Interviewer: The target is the ComF family protein from Atopococcus tabaci.

Its sequence is: MKWKKQYPHKDFSHTALYVYEGLFREWLQAYKFKGDYRLASFFRSDLRQAIRSLKPIDIIIPIPVSEASLRKRGFNQVEGLLEAASIPFLPVLEHIGRGKKQSEKKRAERLNSPQPFQIKEAFKEKIKNKRVLIVDDVYTTGRTIFHAREVLEKEKTAQIQTLTLAR

The starting minibinder is: SRRVRRIAKRVAEEVLREVQKKHPNAIVEYMFYMEGENIDVLILITTDKGKILILARYNFKTKKYEILFEQFL

Backbone model:
């Protein structure tokens, strides 16, 4: 059998460590369900190595969990992975409140989702001219990563790289 | 290393054998990492009734492993 699906997938805009299938998928789903630290830490060495192999980074920014997911799961899975790997990060992003109207889904352009993220005020000055890494667990359509990049680009960051465990 | 790989294989196979007592056709896939004095082995057992995810930890000092996490999926 094979566990050799651990090769980093790199390009200048996005890196993914694994294919989202098989043992990795089952591990991630189990981790997200209970938040067990021992599960969270299993891939810590690969995560550390992947980050070291990227261009220099000043600030690591996890994708925030939605309020709905937070109520269901009780924790931010990306922050848990970083914590288990002893990787410092800043929780720069937050979801825009759910009470805001979203008219975009009422038109034929349903593929153009509204921006779900904003930068916490306390961090706006801290990220200016910084090299940042956005981290998420899985890259699927790229929508989450796209939206996070979009809001961070507006704040004059020096460079944005992105990393997920899988795609 | 070859030694770490052999130990991880043995751990995964021992776990599989225990499951095979009730699920004779069960199969295993696993990954492993050495950290400090331990080898962590992440094990997925597939049976006709479902899948079981297991995290085992082998310790070089005791030469034994323990199951840290087990979940029927």

Designer: Every binding outcome here, like every structure, comes from prediction rather than measurement.

Interviewer: The first mutant is F69H, on binder strand 4, where phenylalanine rests against target D36 and L39. Would it bind more weakly than the starting design, or more strongly?

Designer: Far more weakly, by prediction. No reliable bound arrangement emerges, perhaps because the smaller, more polar histidine suits target L39 poorly. The starting design remains our baseline, which changes only when a mutant improves on it.

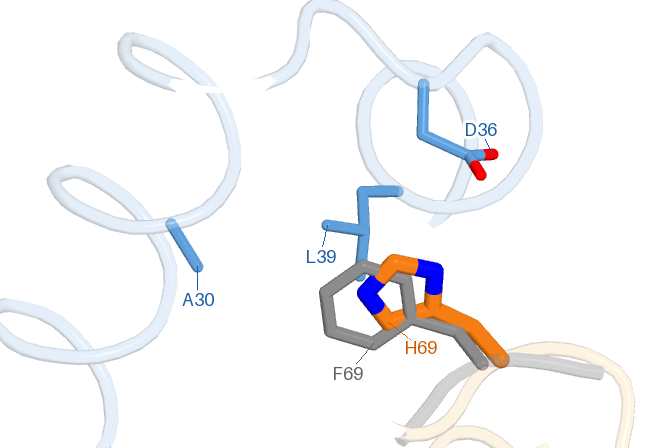
Binder substitution F69H is shown with the old side chain gray, the new one orange, and target A30, D36 and L39 blue. In every panel, a dashed line is a polar contact in that particular model; a bond that most other predictions lack is treated as absent in the text.

Interviewer: Binder F32, on strand 1, grazes target F42, while L44, on strand 2, lies against target L23 and E26. Does F32V with L44A enhance affinity?

Designer: No, predicted affinity is diminished. V32 just brushes target W3, and A44 hardly reaches target L23. Losing leucine's bulk is a plausible cause, though either substitution could contribute.

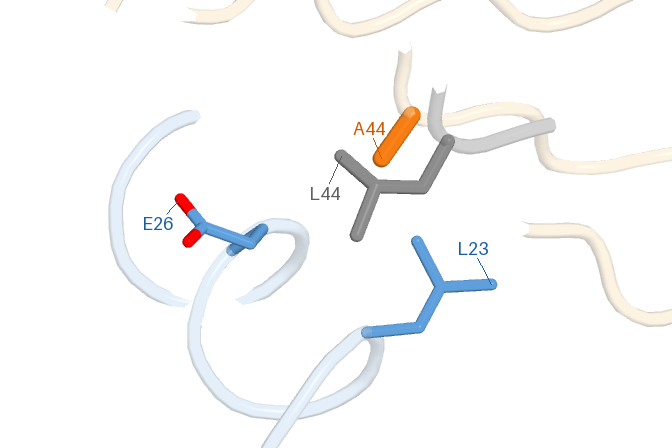
Binder L44A is shown with target L23 and E26.

Interviewer: Binder L42, on strand 2, nestles among target L23, W27 and F42. If L42T were the only difference, would binding stay the same?

Designer: No, it is predicted to decrease sharply, with no dependable placement of the binder. Threonine is probably too short and polar for this hydrophobic patch.

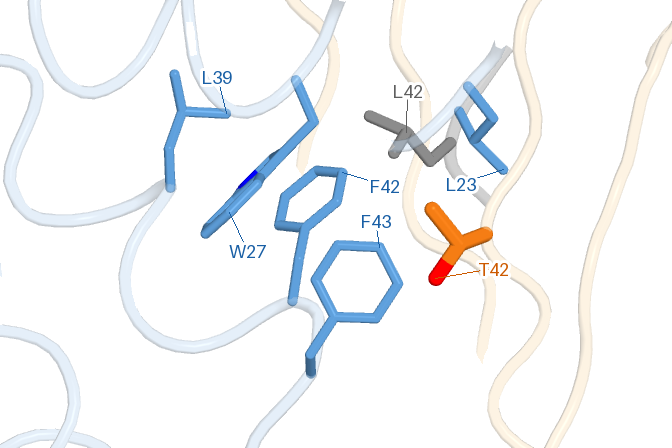
Binder L42T appears among target L23, W27, L39, F42 and F43.

Interviewer: On strand 1, binder Y33 touches target F42, F43 and D46, hydrogen bonding to the last. Would Y33K make binding weaker or stronger?

Designer: Stronger, the prediction says. K33 keeps both phenylalanine contacts, forms a salt bridge with target D46 and hydrogen bonds to target Y18. Lysine seems to suit both chemistries, laying its carbon chain along the rings and offering its charge to the acid. Y33K joins the baseline.

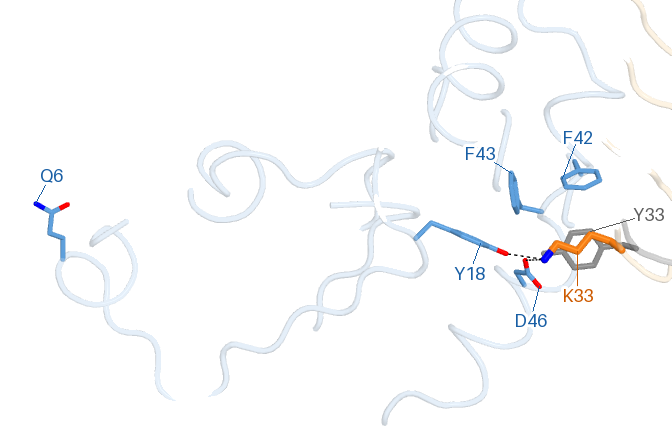
Binder Y33K is shown with target Y18, F42, F43 and D46.

Interviewer: Binder K51, on strand 3, forms a salt bridge with target E26, and F69 meets target D36 and L39. Does K51S with F69Y enhance affinity?

Designer: No, computed affinity is comparable. S51 loses the bridge, Y69 keeps both neighbors, and binder E29 now meets target L23. Tyrosine may be an adequate stand-in and the bridge dispensable, unless opposing effects cancel.

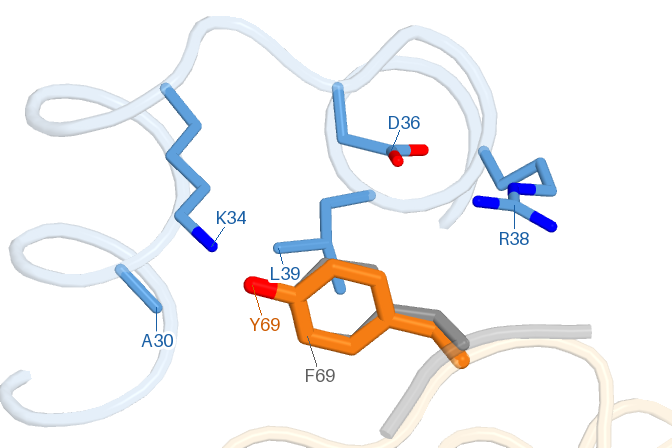
Binder F69Y appears beside target D36, R38 and L39.

Interviewer: Binder E14, on helix 1, has no lasting target contact. With E14D alone, would binding stay the same?

Designer: Yes, it is expected to stay about the same. D14 makes no lasting contact either, which probably explains it. Elsewhere, binder K51 comes near the similarly charged target R25.

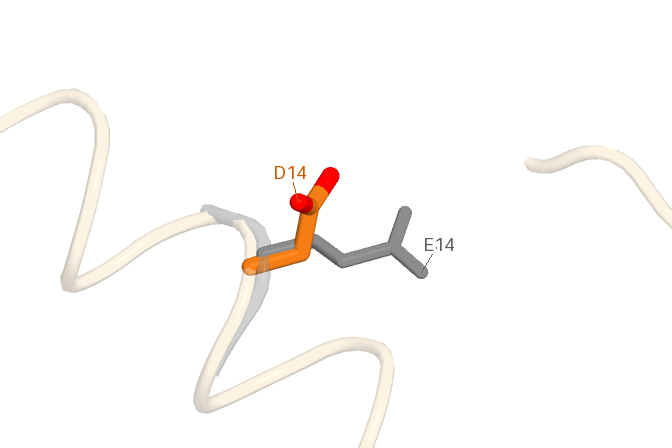
Binder E14D is shown with no target residue close enough to draw.

Interviewer: Now E14D comes with I52Y, at a strand 3 position that also lacks a stable target contact. Weaker than the baseline, or stronger?

Designer: Probably neither, as the predictions are roughly equal. Neither new side chain engages the target, so the interface presumably feels little difference.

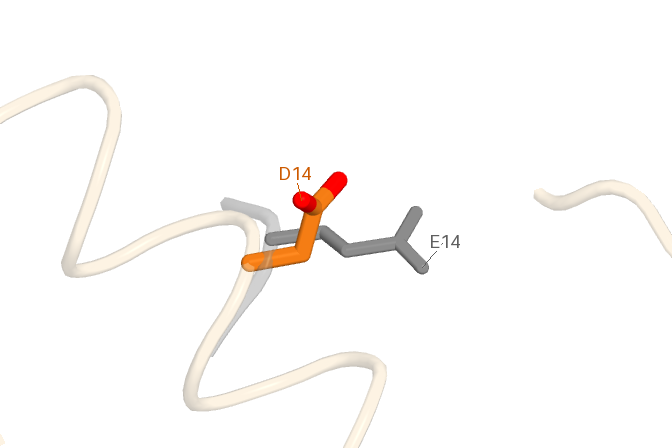
Binder E14D appears without any target residue in drawing range.

Interviewer: Binder L42 contacts target L23, W27 and F42, and L68, on strand 4, makes a backbone hydrogen bond to target R38. Does L42F with L68Y enhance affinity?

Designer: No, modelled affinity is comparable. The new phenylalanine keeps target W27 and F42 but loses L23. Y68 retains the hydrogen bond and also leans on target R38. Other contacts rearrange too, so gains and losses may balance. The baseline still carries only Y33K.

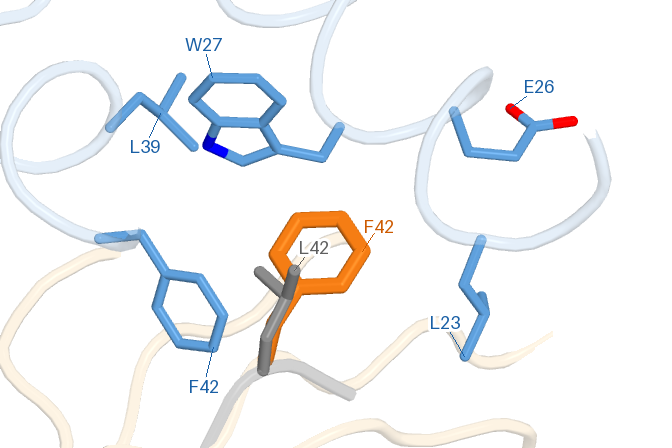
Binder L42F is shown with target L23, W27, L39 and F42.

Interviewer: Binder L53, on strand 3, lightly brushes target L23, E26, W27 and A30. If L53K were the only change, would binding hold steady?

Designer: No, it is predicted to fall steeply, and no convincing complex emerges. Although leucine's contacts are light, its surroundings are largely nonpolar, and burying a charge there is probably costly.

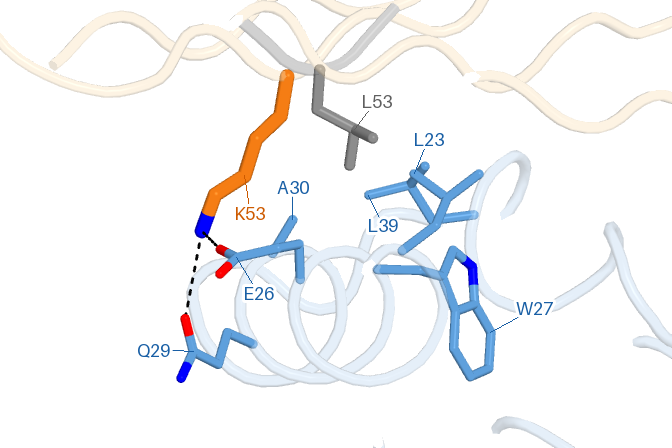
Binder L53K appears among target L23, E26, W27 and A30.

Interviewer: Binder F32 skims target F42, and L68 has its backbone bond to target R38. Would a mutant with F32Y and L68F bind more weakly or more strongly?

Designer: More strongly, by prediction. Y32 still only skims target F42, while F68 keeps the bond and settles against target R38. Binder L55 also gains target L39, and binder F69 gains target R38. Aromatic packing around that arginine may be the reason, but neither substitution is tested alone. Both enter the baseline.

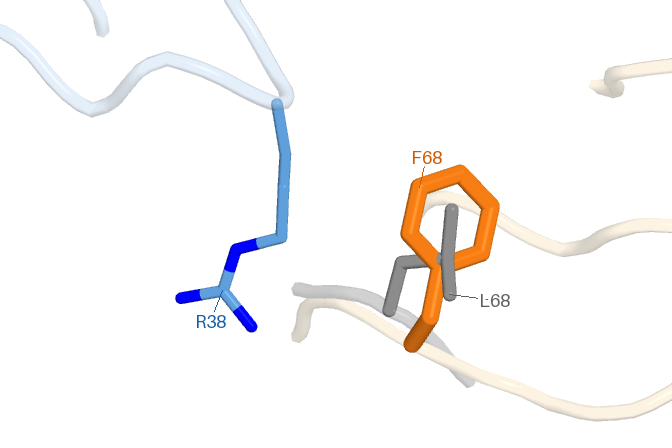
Binder L68F is shown beside target R38.

Interviewer: Binder L44 meets target L23 and E26, and L55, on strand 3, meets target R38, L39 and F42. Does L44V with L55Y enhance affinity?

Designer: No, predicted affinity is greatly diminished. Both positions keep their partners, but despite some gains elsewhere, binder L42 loses target L23, and binder F68 and F69 stop pressing against target R38. The bulkier tyrosine, the shorter valine or both may unsettle their neighbors.

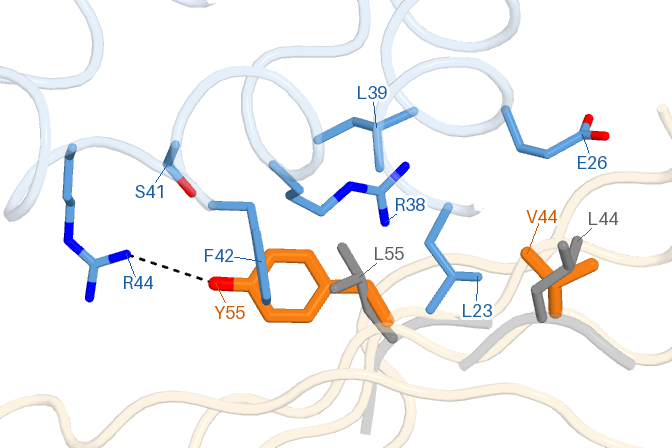
Binder L55Y and L44V appear with target L23, E26, R38, L39 and F42.

Interviewer: Binder F69 now touches target D36, R38 and L39. Would binding be unchanged with F69I alone?

Designer: No, a large decrease is predicted. I69 loses target D36, binder L55 loses target R38 and L39, and binder F68 no longer lies against that arginine. A branched side chain apparently cannot support this cluster as a broad, flat ring does.

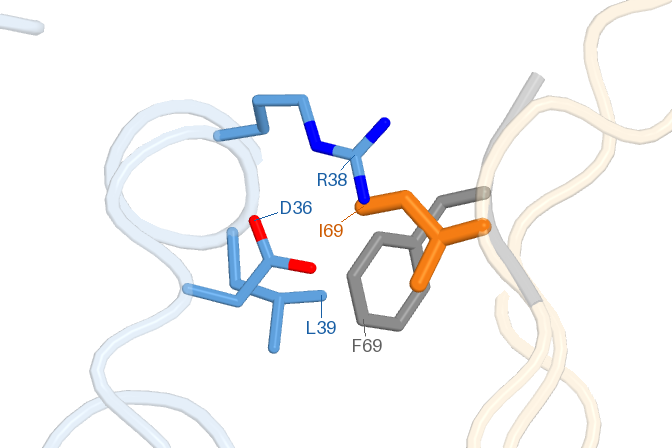
Binder F69I is shown with target D36, R38 and L39.

Interviewer: F69L replaces that same ring, together with Q71R on strand 4, where glutamine just reaches target A30 and F33. Weaker or stronger?

Designer: Weaker is the prediction. L69 holds target R38 and L39 but loses D36, which forms a salt bridge with binder R71 instead. The new charge pair may not make up for the missing ring, though the two effects cannot be separated.

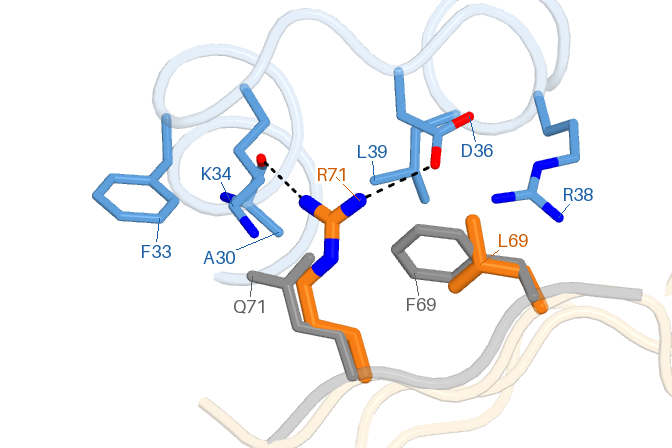
Binder F69L and Q71R appear with target A30, F33, D36, R38 and L39.

Interviewer: L42F returns by itself, replacing the leucine beside target L23, W27 and F42. Does it enhance affinity over the present baseline?

Designer: No, computed affinity is much diminished. The ring touches all three and adds target L39, while binder L73 loses target E26. The contacts do not readily explain so large a drop. Since the earlier pairing with L68Y is neutral, room for a ring may depend on the surrounding residues.

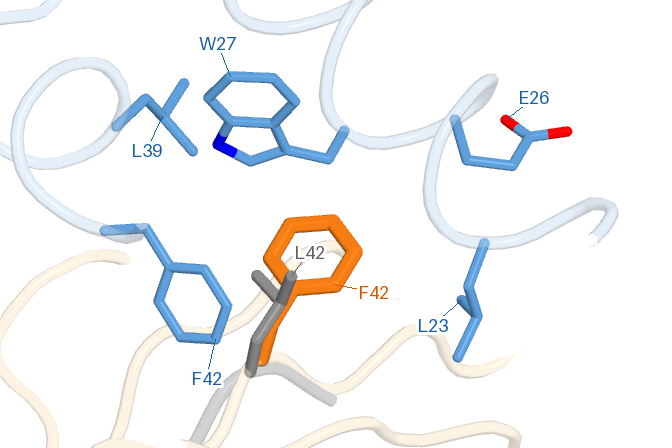
Binder L42F is shown among target L23, E26, W27, L39 and F42.

Interviewer: Take binder L42 in that patch again, and F69 against target D36, R38 and L39. If L42K and F69N were the only differences, would binding stay the same?

Designer: No, it is expected to decrease greatly. The binder shifts, with K42 lying along target F42 and F43 and forming a salt bridge to target D46. N69 merely grazes target S41, and binder K33 loses target Y18 and F42. Making two hydrophobic anchors polar probably undoes the original fit.

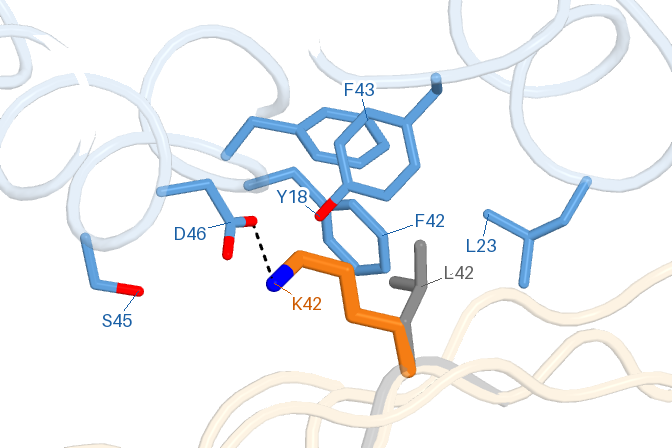
Binder L42K is shown near target F42, F43 and D46, with the old binder laid onto the new pose.

Interviewer: Binder M34, on strand 1, has only a glancing contact with target S45. Would M34H make binding weaker or stronger?

Designer: Stronger, as modelled. H34 has no persistent target contact, so its own contacts do not explain the gain. The effect may be indirect: binder M31 gains target F24, and binder E35 rests against target R44, which also forms a salt bridge with binder D40. M34H is carried forward.

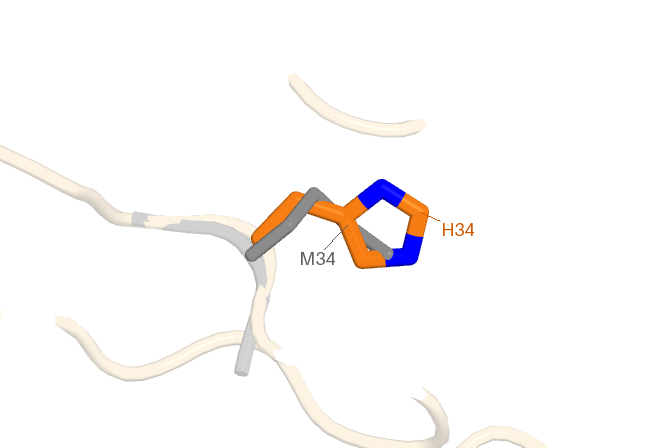
Binder M34H is shown with no target residue near enough to draw.

Interviewer: Binder D40, on strand 2, touches target F42 besides bridging to target R44. Does D40Y enhance affinity?

Designer: No, predicted affinity is comparable. Y40 keeps target F42 but gives up the bridge. Binder E35 stops resting against target R44, while binder R57 is no longer close to that like charge. Reduced repulsion may offset the lost attraction.

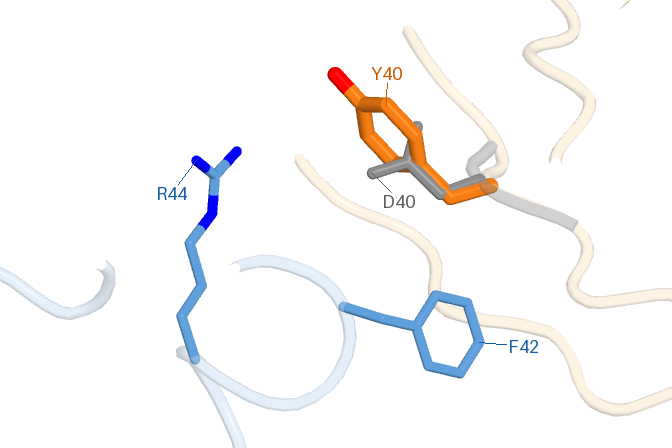
Binder D40Y appears beside target F42 and R44.

Interviewer: Binder K33 engages target Y18, F42, F43 and D46. With K33V as the only difference, would binding remain the same?

Designer: No, it is predicted to drop sharply. V33 holds none of those partners, and binder M31 loses target L23, F24 and F42, although binder Y30 and Y32 pick up contacts. Valine probably lacks the reach and polar tip that both lysine and tyrosine provide.

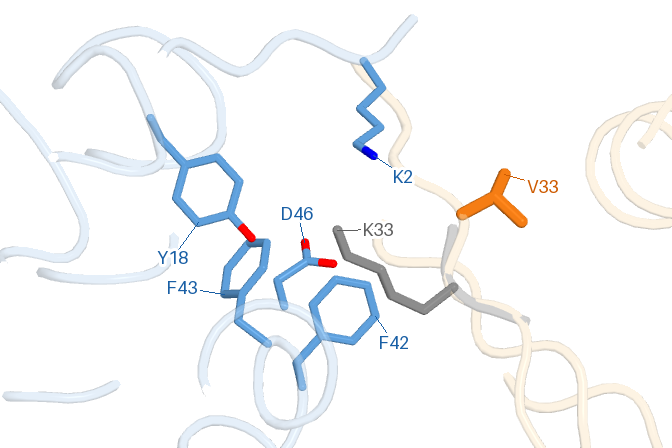
Binder K33V is shown with target Y18, F42, F43 and D46.

Interviewer: Binder Q71 lightly touches target A30 and F33. Would Q71M bind more weakly than the baseline, or more strongly?

Designer: Probably neither, with roughly equal binding predicted. M71 fits against target A30, F33 and K34, while binder M31 loses target F24, so it may be an even trade. The substitution is not kept.

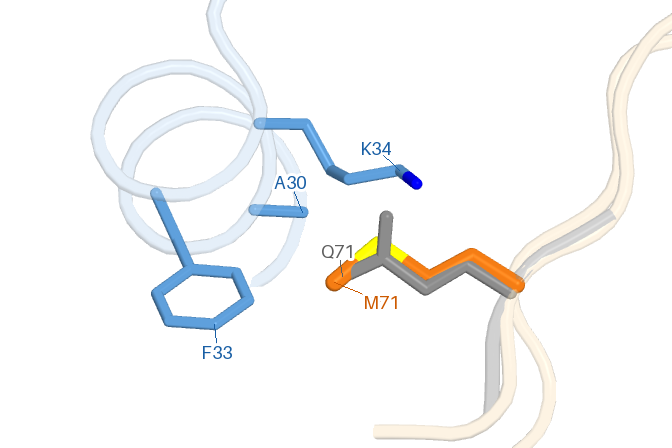
Binder Q71M appears with target A30, F33 and K34.

Interviewer: Which design is best overall?

Designer: The one carrying F32Y, Y33K, M34H and L68F. It is predicted to bind far better than the start, with a confidently modelled interface.

Its sequence is: SRRVRRIAKRVAEEVLREVQKKHPNAIVEYMYKHEGENIDVLILITTDKGKILILARYNFKTKKYEIFFEQFL

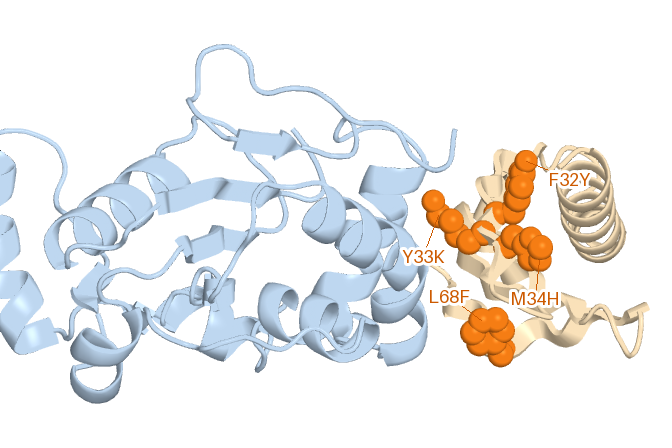
The whole final complex shows the target in pale blue, the binder in pale orange, and side chains that differ from the start as orange spheres.

Interviewer: What does this target want from a binder?

Designer: The predictions favor a sheet with a closely fitted hydrophobic center. Binder M31, L42, L44 and L55 cover target L23, F24, W27, L39, F42 and F43, and leucine is the safest choice at 42 and nearby 53. Around target D36, R38 and L39, they favor a six-membered aromatic ring at binder 69, with phenylalanine well supported and tyrosine apparently tolerated. Binder 68 supplies a backbone hydrogen bond, and phenylalanine there is favored in combination with Y32.

They also favor a long, positive side chain at binder 33, where lysine reaches target D46 and Y18. Binder E35 and D40 pair with target R44, and binder K51 with target E26, although the bridges from 40 and 51 look replaceable. Binder H34 seems to help indirectly.

The predictions argue against polar or charged residues at binder 42, lysine at 53, valine at 33, and aliphatic or smaller polar residues at 69. Extra bulk at 42 is risky, as are the combinations that shorten L44, including the one that enlarges L55. A closer fit of size and chemistry appears to matter more to predicted binding than simply touching more of the target.